# Substitutions in a nanobody against a seven-in-absentia TRAF-like domain

Target, a seed-plant seven-in-absentia protein TRAF-like domain-containing protein: MCKAIDWHCLPFSISQHDQVFNCFGRQFCLHFETFLLGTSPVYMAFLRFMGTEDEAREYSYSLEVGGNGRKLTWQGVPRSIQDSHQKVRDSQDGLIIHRNLALFFSGGERQELKLKVSGRIWKEQ

Starting nanobody (VHH): EVQLVESGGGLVQAGESLRLSCAASGSLSKYMAMGWYRQPPGKQREGVAAITSDGDANYAESVKGRFAISKANAKNTVYLQMNSLRPEDTAVYYCKVWTLYGEYWGQGTQVTVSS

The predicted pose of the binder on its target:
Amino acid sequence: MCKAIDWHCLPFSISQHDQVFNCFGRQFCLHFETFLLGTSPVYMAFLRFMGTEDEAREYSYSLEVGGNGRKLTWQGVPRSIQDSHQKVRDSQDGLIIHRNLALFFSGGERQELKLKVSGRIWKEQ
Amino acid sequence: EVQLVESGGGLVQAGESLRLSCAASGSLSKYMAMGWYRQPPGKQREGVAAITSDGDANYAESVKGRFAISKANAKNTVYLQMNSLRPEDTAVYYCKVWTLYGEYWGQGTQVTVSS
Repeated sequence: MCKAIDWHCLPFSISQHDQVFNCFGRQFCLHFETFLLGTSPVYMAFLRFMGTEDEAREYSYSLEVGGNGRKLTWQGVPRSIQDSHQKVRDSQDGLIIHRNLALFFSGGERQELKLKVSGRIWKEQ
Repeated sequence: EVQLVESGGGLVQAGESLRLSCAASGSLSKYMAMGWYRQPPGKQREGVAAITSDGDANYAESVKGRFAISKANAKNTVYLQMNSLRPEDTAVYYCKVWTLYGEYWGQGTQVTVSS
């Protein structure tokens, strides 16, 4: 039987803030970062599991961000903490949010970046 | 509103080094990324190097290993260290920032590398 855990993150600033979640007796680290996709910066949210790659494959997660009648959803397998942030970013294995969409979710021009990222973690059967 | 002021350009000989500076009017922590472009004589402006607020950096292939981008958040300044300069590095160098609301450019600083 799959077990899902709902959580919500506080609005993020542009600077990096890591949050650690305890699920299934294990720890998961949520990252929100800016990286260069080609020549353009994007925001990226992704989950790393505090364990091995083989253990991480037992889980799935989704992340959701939205506002003003739109939302963007990502679903995947958490990366292992053994993978560097750069390796995850280079593989684009996470929720990628382009600038114009981040601005739209934040309420338009001249607003501070105000993104509410929510998600779920569950075990695959 | 973002104001950018480049400095550090000049005339140097091939093989020498220069360090460009770009002072920003706002806090660097509020920008998504900062970078350097250049426009060689008679050519289109091209990207040279960029660094994100989180320190992720990339470089044009032609400058990898010779140029290094860095930032000093306390000084609201982005640097471009240019080593082993070649005549083909001759260009007007522009500072650029990416914000959530738009992209902004500096006025440019001339770098001339003589043989």

The starting binder lay across the target's T34–L36 and P41–Y43 strands. Its CDR2 reached target R89, and its CDR3 met target A102 and L103 on a helix and the E109–L113 loop. Numbering is sequential along each chain, not by an antibody scheme.

All structures and binding changes here were computed, not observed. Each step altered the binder and was compared with the best design so far, called the working design.

## Step 1: M32F, D54T and G102Q

The model suggested that M32F, D54T and G102Q together hindered recognition of the target. Binder M32 had nestled among target T34, P41, V42, Y43 and R99, D54 had hydrogen-bonded to the target's T34 backbone, and G102 had grazed target R99. The variant could not be placed reliably, and no single substitution could be blamed.

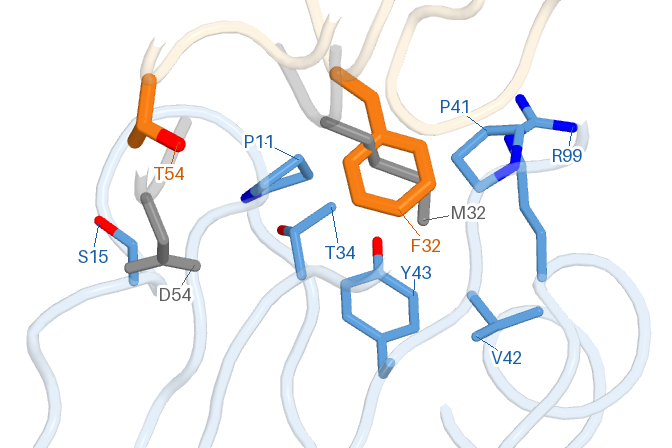
M32F and D54T near target T34, P41 and Y43, with old side chains gray, new ones orange and target residues blue. These views use one predicted model apiece and draw its polar contacts as dashes; the text follows the consensus of the predictions, so the two can differ.

## Step 2: S29Y, L100R and E103L

The predicted verdict on S29Y, L100R and E103L was strongly destabilizing for binding. Binder S29 and E103 had only brushed the target, but L100 had rested against target A102, L103 and L113. No dependable pose emerged. A charge on that nonpolar patch was a plausible, though unisolated, cause.

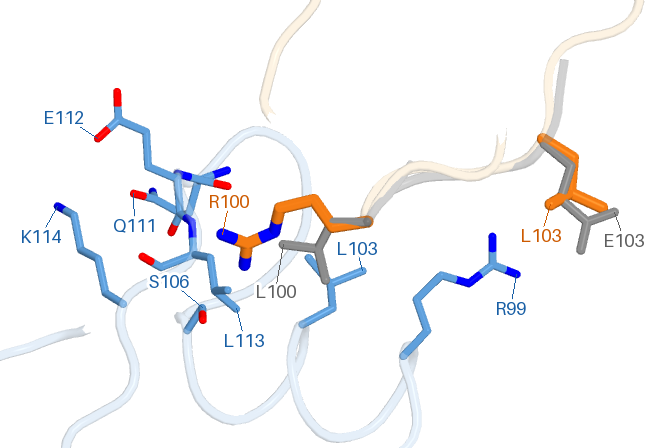
L100R and E103L laid onto the earlier pose, near target R99, L103 and L113.

## Step 3: M32W

In predicted binding, the M32W variant was severely impaired, with no credible pose. The space around target P41 and Y43 probably suited a flexible methionine better than a broad, rigid indole.

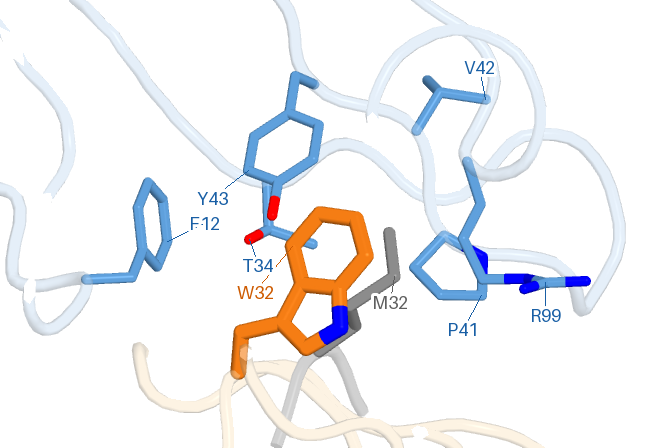
M32W beside target T34, P41, V42 and Y43.

## Step 4: Y101V

Y101V yielded a binder predicted to grip the target more firmly. The tyrosine had touched target L103 and E109–Q111 and hydrogen-bonded to the Q111 backbone. Valine kept only packing against Q111, while binder D56 gained contact with target F35. These contacts did not explain the gain, but the ring appeared dispensable. Y101V entered the working design.

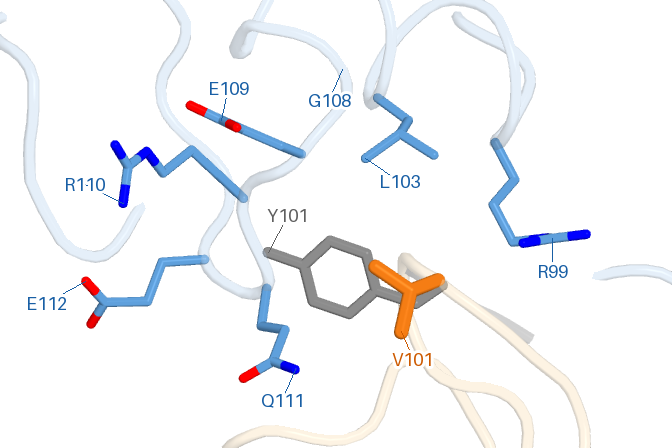
Y101V near target L103, R110 and Q111.

## Step 5: T52F

T52F greatly weakened predicted binding and left the pose uncertain. Binder T52 had packed along target T34–L36 and hydrogen-bonded to the T34 backbone. Phenylalanine has no hydroxyl, so losing a polar group may have mattered.

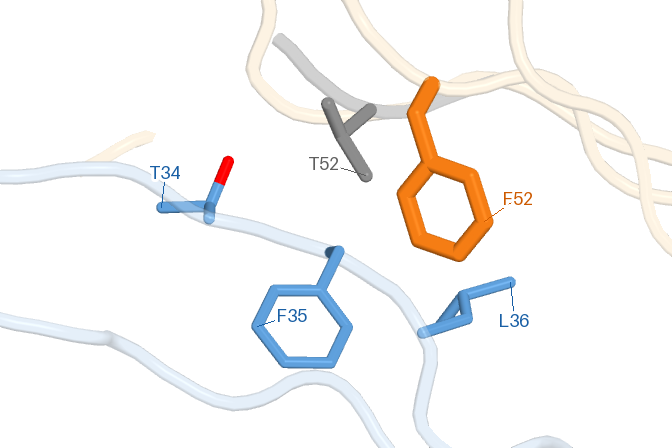
T52F beside target T34, F35 and L36.

## Step 6: D54R, L100M and G102D

After D54R, L100M and G102D, the binder was predicted to hold on more tightly, and all three were retained. The pose shifted. Binder M100 kept leucine's contact with target L113 but traded A102 and L103 for P11, I14 and Y43, as a flexible, nonpolar chain might. The backbone of binder D102 hydrogen-bonded to target R99. Binder R54 preserved the bond to the target's T34 backbone, although it sat near the like-charged target R89. The gain belonged to the combination.

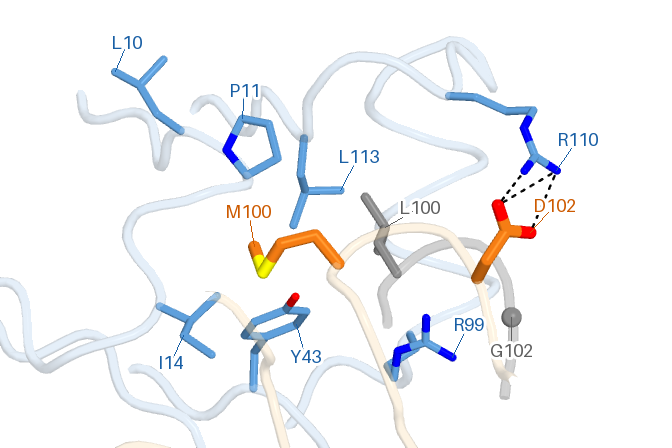
L100M and G102D near target I14, Y43, R99 and L113.

## Step 7: A50L, T52E and R54Y

The model suggested that A50L, T52E and R54Y badly hindered recognition, and it found no trustworthy pose. Binder A50 had packed against target L36 and T39, T52 against target T34 and L36, and R54 had bonded to the target's T34 backbone. Added bulk, a charge beside leucine or loss of the arginine could each have contributed.

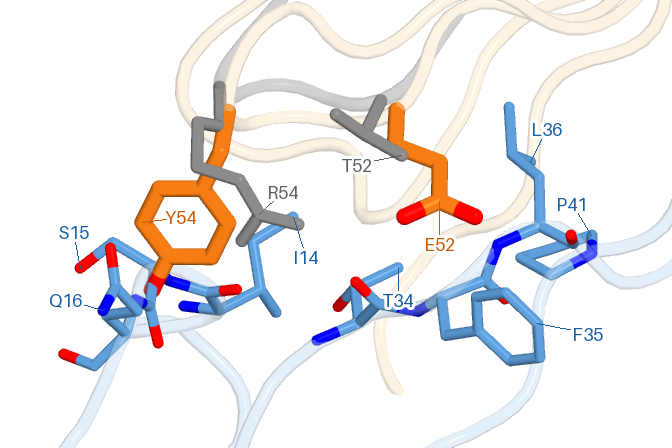
R54Y and T52E laid onto the earlier pose, near target Q16, T34 and L36.

## Step 8: A50P

A50P was computed to be strongly destabilizing for binding, with no settled pose. Alanine had fitted against target L36 and T39. Proline lacks a backbone NH and may have distorted the start of CDR2.

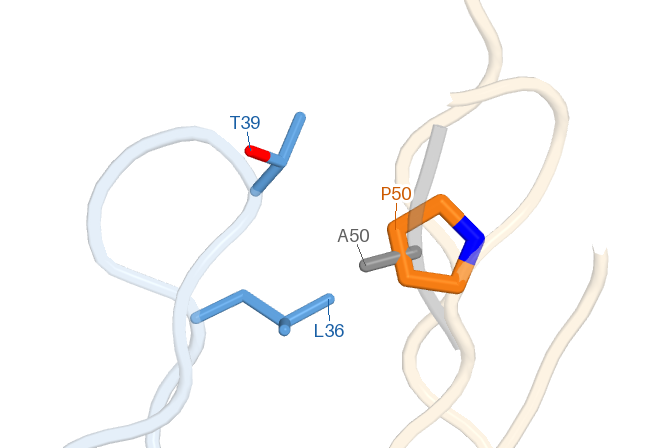
A50P beside target L36 and T39.

## Step 9: Y31G

Predicted binding was much poorer for Y31G, which could not be positioned with confidence. Binder Y31 had made no steady target contact, so the interface offered no explanation. Glycine may have loosened CDR1, which carried M32.

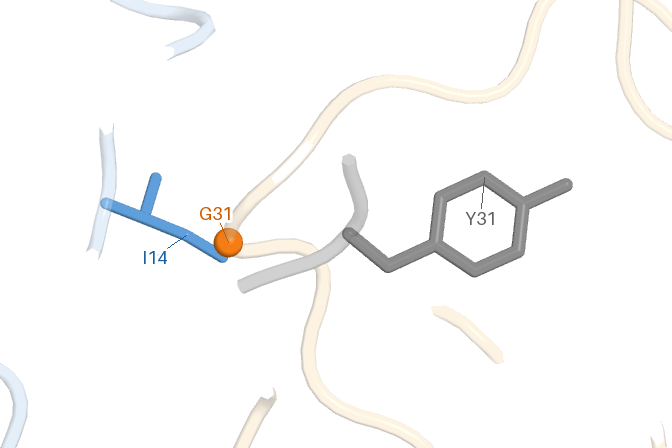
Y31G laid onto the earlier pose, near target I14.

## Step 10: M100F

M100F gave a binder expected to grip far less firmly. The ring kept target P11 and L113 and reached F12, but lost I14 and Y43, while binder V101 left target L103. Nonpolar character alone was apparently insufficient, and shape probably mattered.

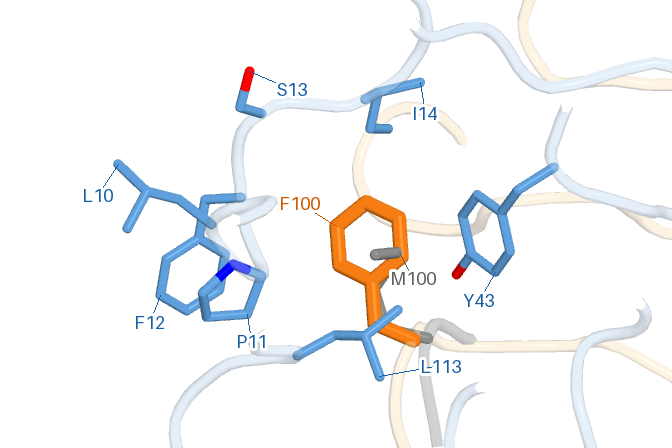
M100F among target P11, F12, Y43 and L113.

## Step 11: T52Y and V101G

T52Y with V101G improved predicted binding, and both joined the working design. The pose shifted again. Binder Y52 packed against target F35 and L36, where threonine had touched T34 and L36. Position 101 exchanged packing on target L103 for a hydrogen bond from its backbone to target R110. The backbones of binder S29 and M32 gained bonds to target S15 and T34, respectively.

Unlike in step 5, an aromatic ring was accommodated at position 52. Its hydroxyl, the accompanying glycine or the intervening changes could have made the difference.

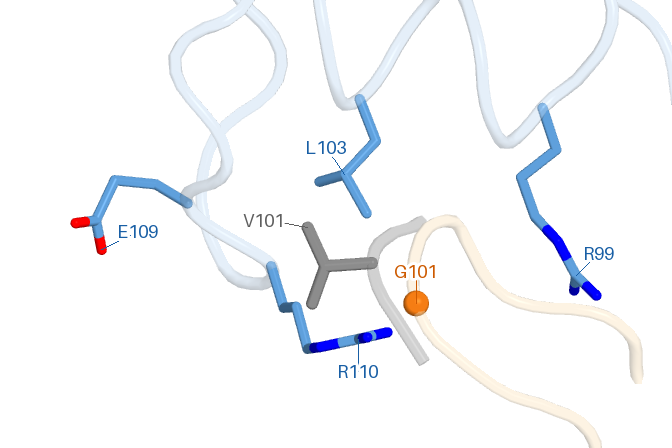
V101G near target R99, L103 and R110.

## Step 12: G101E

After G101E, the binder was predicted to hold on about as tightly as before. Glutamate only skimmed target R99, L103, R110 and Q111, forming no salt bridge. The backbone bond to R110 disappeared, as did binder M100's contact with target L103. Glycine was kept.

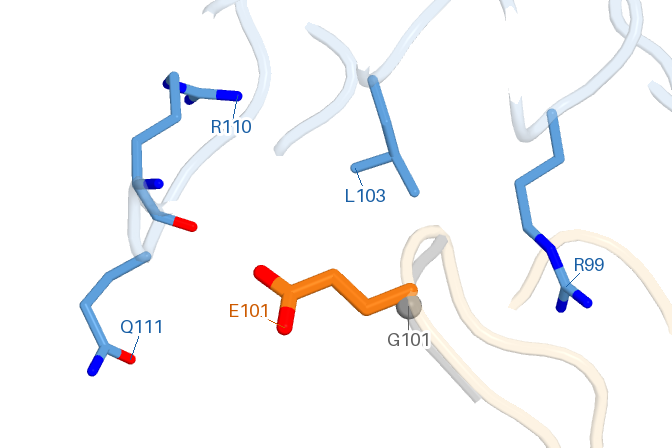
G101E near target R99, R110 and Q111.

## Step 13: D56V

The model suggested that D56V enhanced recognition, and it was carried forward. Binder D56 had formed a salt bridge with target R89, which valine scarcely touched. Binder A33 and Y52 gained packing on target P41, and S29 on target I14, although some contacts with target T34 and L36 were lost. The improved packing may have outweighed the salt bridge, since such pairs often contribute little when exposed to water.

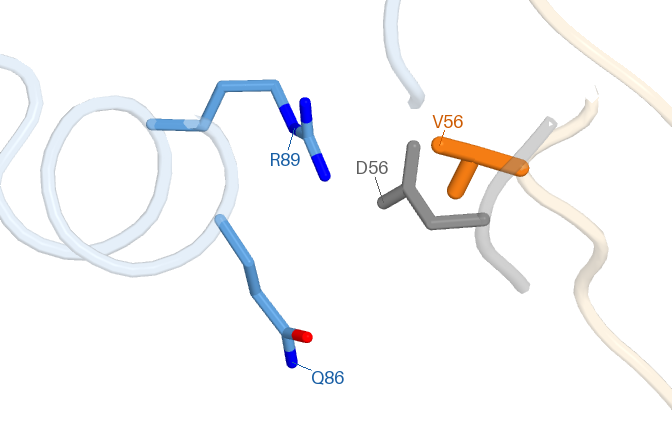
D56V near target Q86 and R89.

## Step 14: M32Y

The computed verdict on M32Y was again strongly destabilizing, without a reliable pose. Binder M32 had lain against target P41–Y43 and R99. As with tryptophan, a rigid ring probably fitted this space poorly.

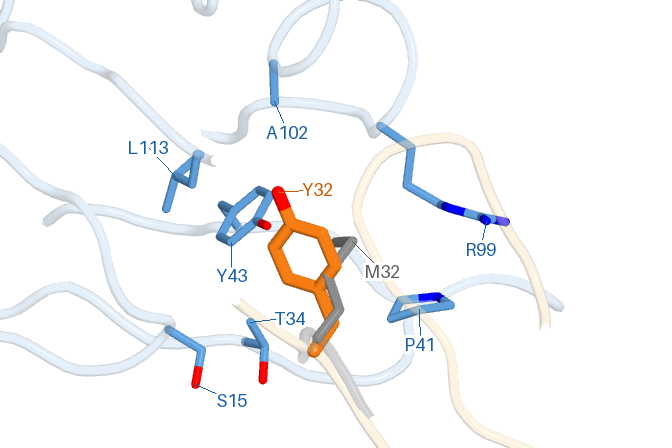
M32Y laid onto the earlier pose, near target T34, P41, Y43 and R99.

## Step 15: Y52F and S53T

In predicted binding, the Y52F and S53T variant was greatly impaired, and its placement was uncertain. Binder Y52 had packed against target F35, L36 and P41, while S53 had hydrogen-bonded to target S15 and T34. Threonine's methyl group may have crowded those bonds, or the tyrosine hydroxyl may have mattered. The paired change could not distinguish these possibilities.

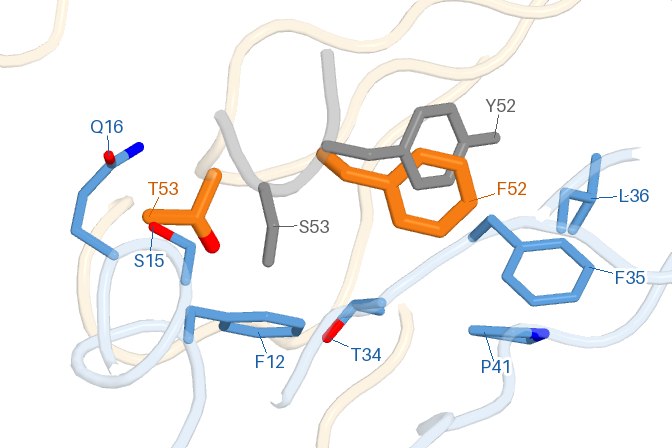
Y52F and S53T near target S15, T34, F35 and L36.

## Step 16: N58W and M100V

N58W and M100V yielded a much looser predicted grip. Binder N58 had barely reached target L36, and tryptophan added a bond to the target's G38 backbone. Valine at position 100 kept target L113 and met F12 and S13, but gave up Y43, A102, L103, S106 and E112. CDR1 also lost contacts. The shorter side chain was a likely, but unproven, cause.

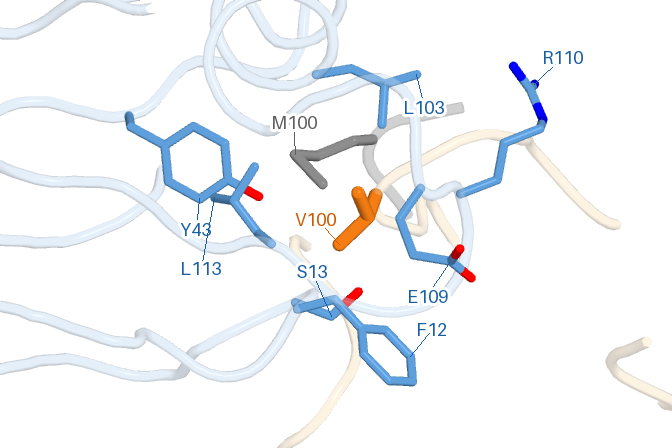
M100V near target F12, S13, Y43 and L113.

## Step 17: G101S

G101S sharply weakened predicted binding, leaving no convincing pose. The backbone of binder G101 had hydrogen-bonded to target R110. Because the larger glutamate had been tolerated, simple crowding did not explain this result.

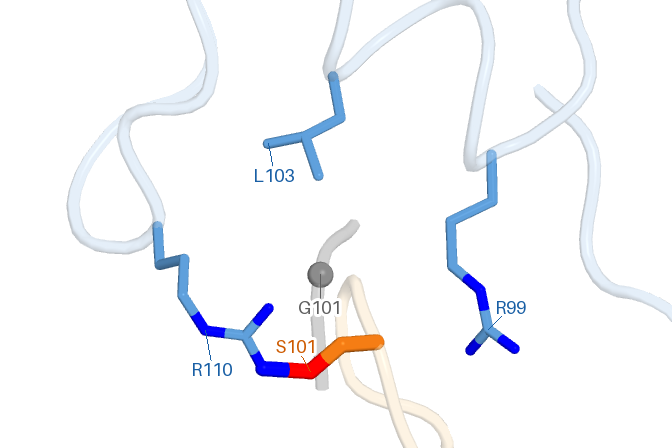
G101S near target R99, L103 and R110.

## The final design

The best design came from step 13 and carried T52Y, D54R, D56V, L100M, Y101G and G102D. It had a confidently modelled interface and was predicted to bind far better than the starting nanobody.

Final sequence: EVQLVESGGGLVQAGESLRLSCAASGSLSKYMAMGWYRQPPGKQREGVAAIYSRGVANYAESVKGRFAISKANAKNTVYLQMNSLRPEDTAVYYCKVWTMGDEYWGQGTQVTVSS

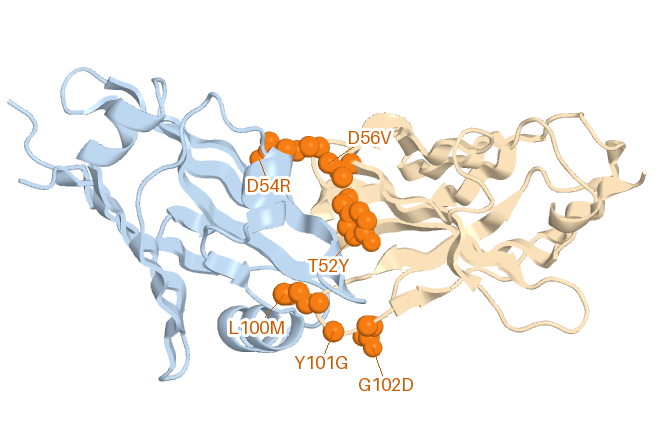
The final complex, with the target pale blue, the binder pale orange and side chains that differ from the start as orange spheres.

## What the target asks of a binder

The predictions favored flexible, nonpolar methionines at binder positions 32 and 100, the first against target P41–Y43 and the second among target Y43, A102, L103 and L113. They also favored Y52 over target F35, L36 and P41, with small, polar S53 bonding to target S15 and T34.

Complementary charges surrounded this core in the final model. Binder R54 paired with target D18 and E33, binder D102 with target R110, and binder E103 with target R99, although none was tested alone. Valine was preferred to aspartate at binder position 56, despite the loss of a salt bridge. At position 101, glycine bonded to target R110 through its backbone, and glutamate fared about equally.

The predictions argued against aromatic rings at binder position 32, phenylalanine at 52 or 100, proline at 50, glycine at 31 and serine at 101. Arginine and valine at position 100 also fared poorly, though only alongside other substitutions.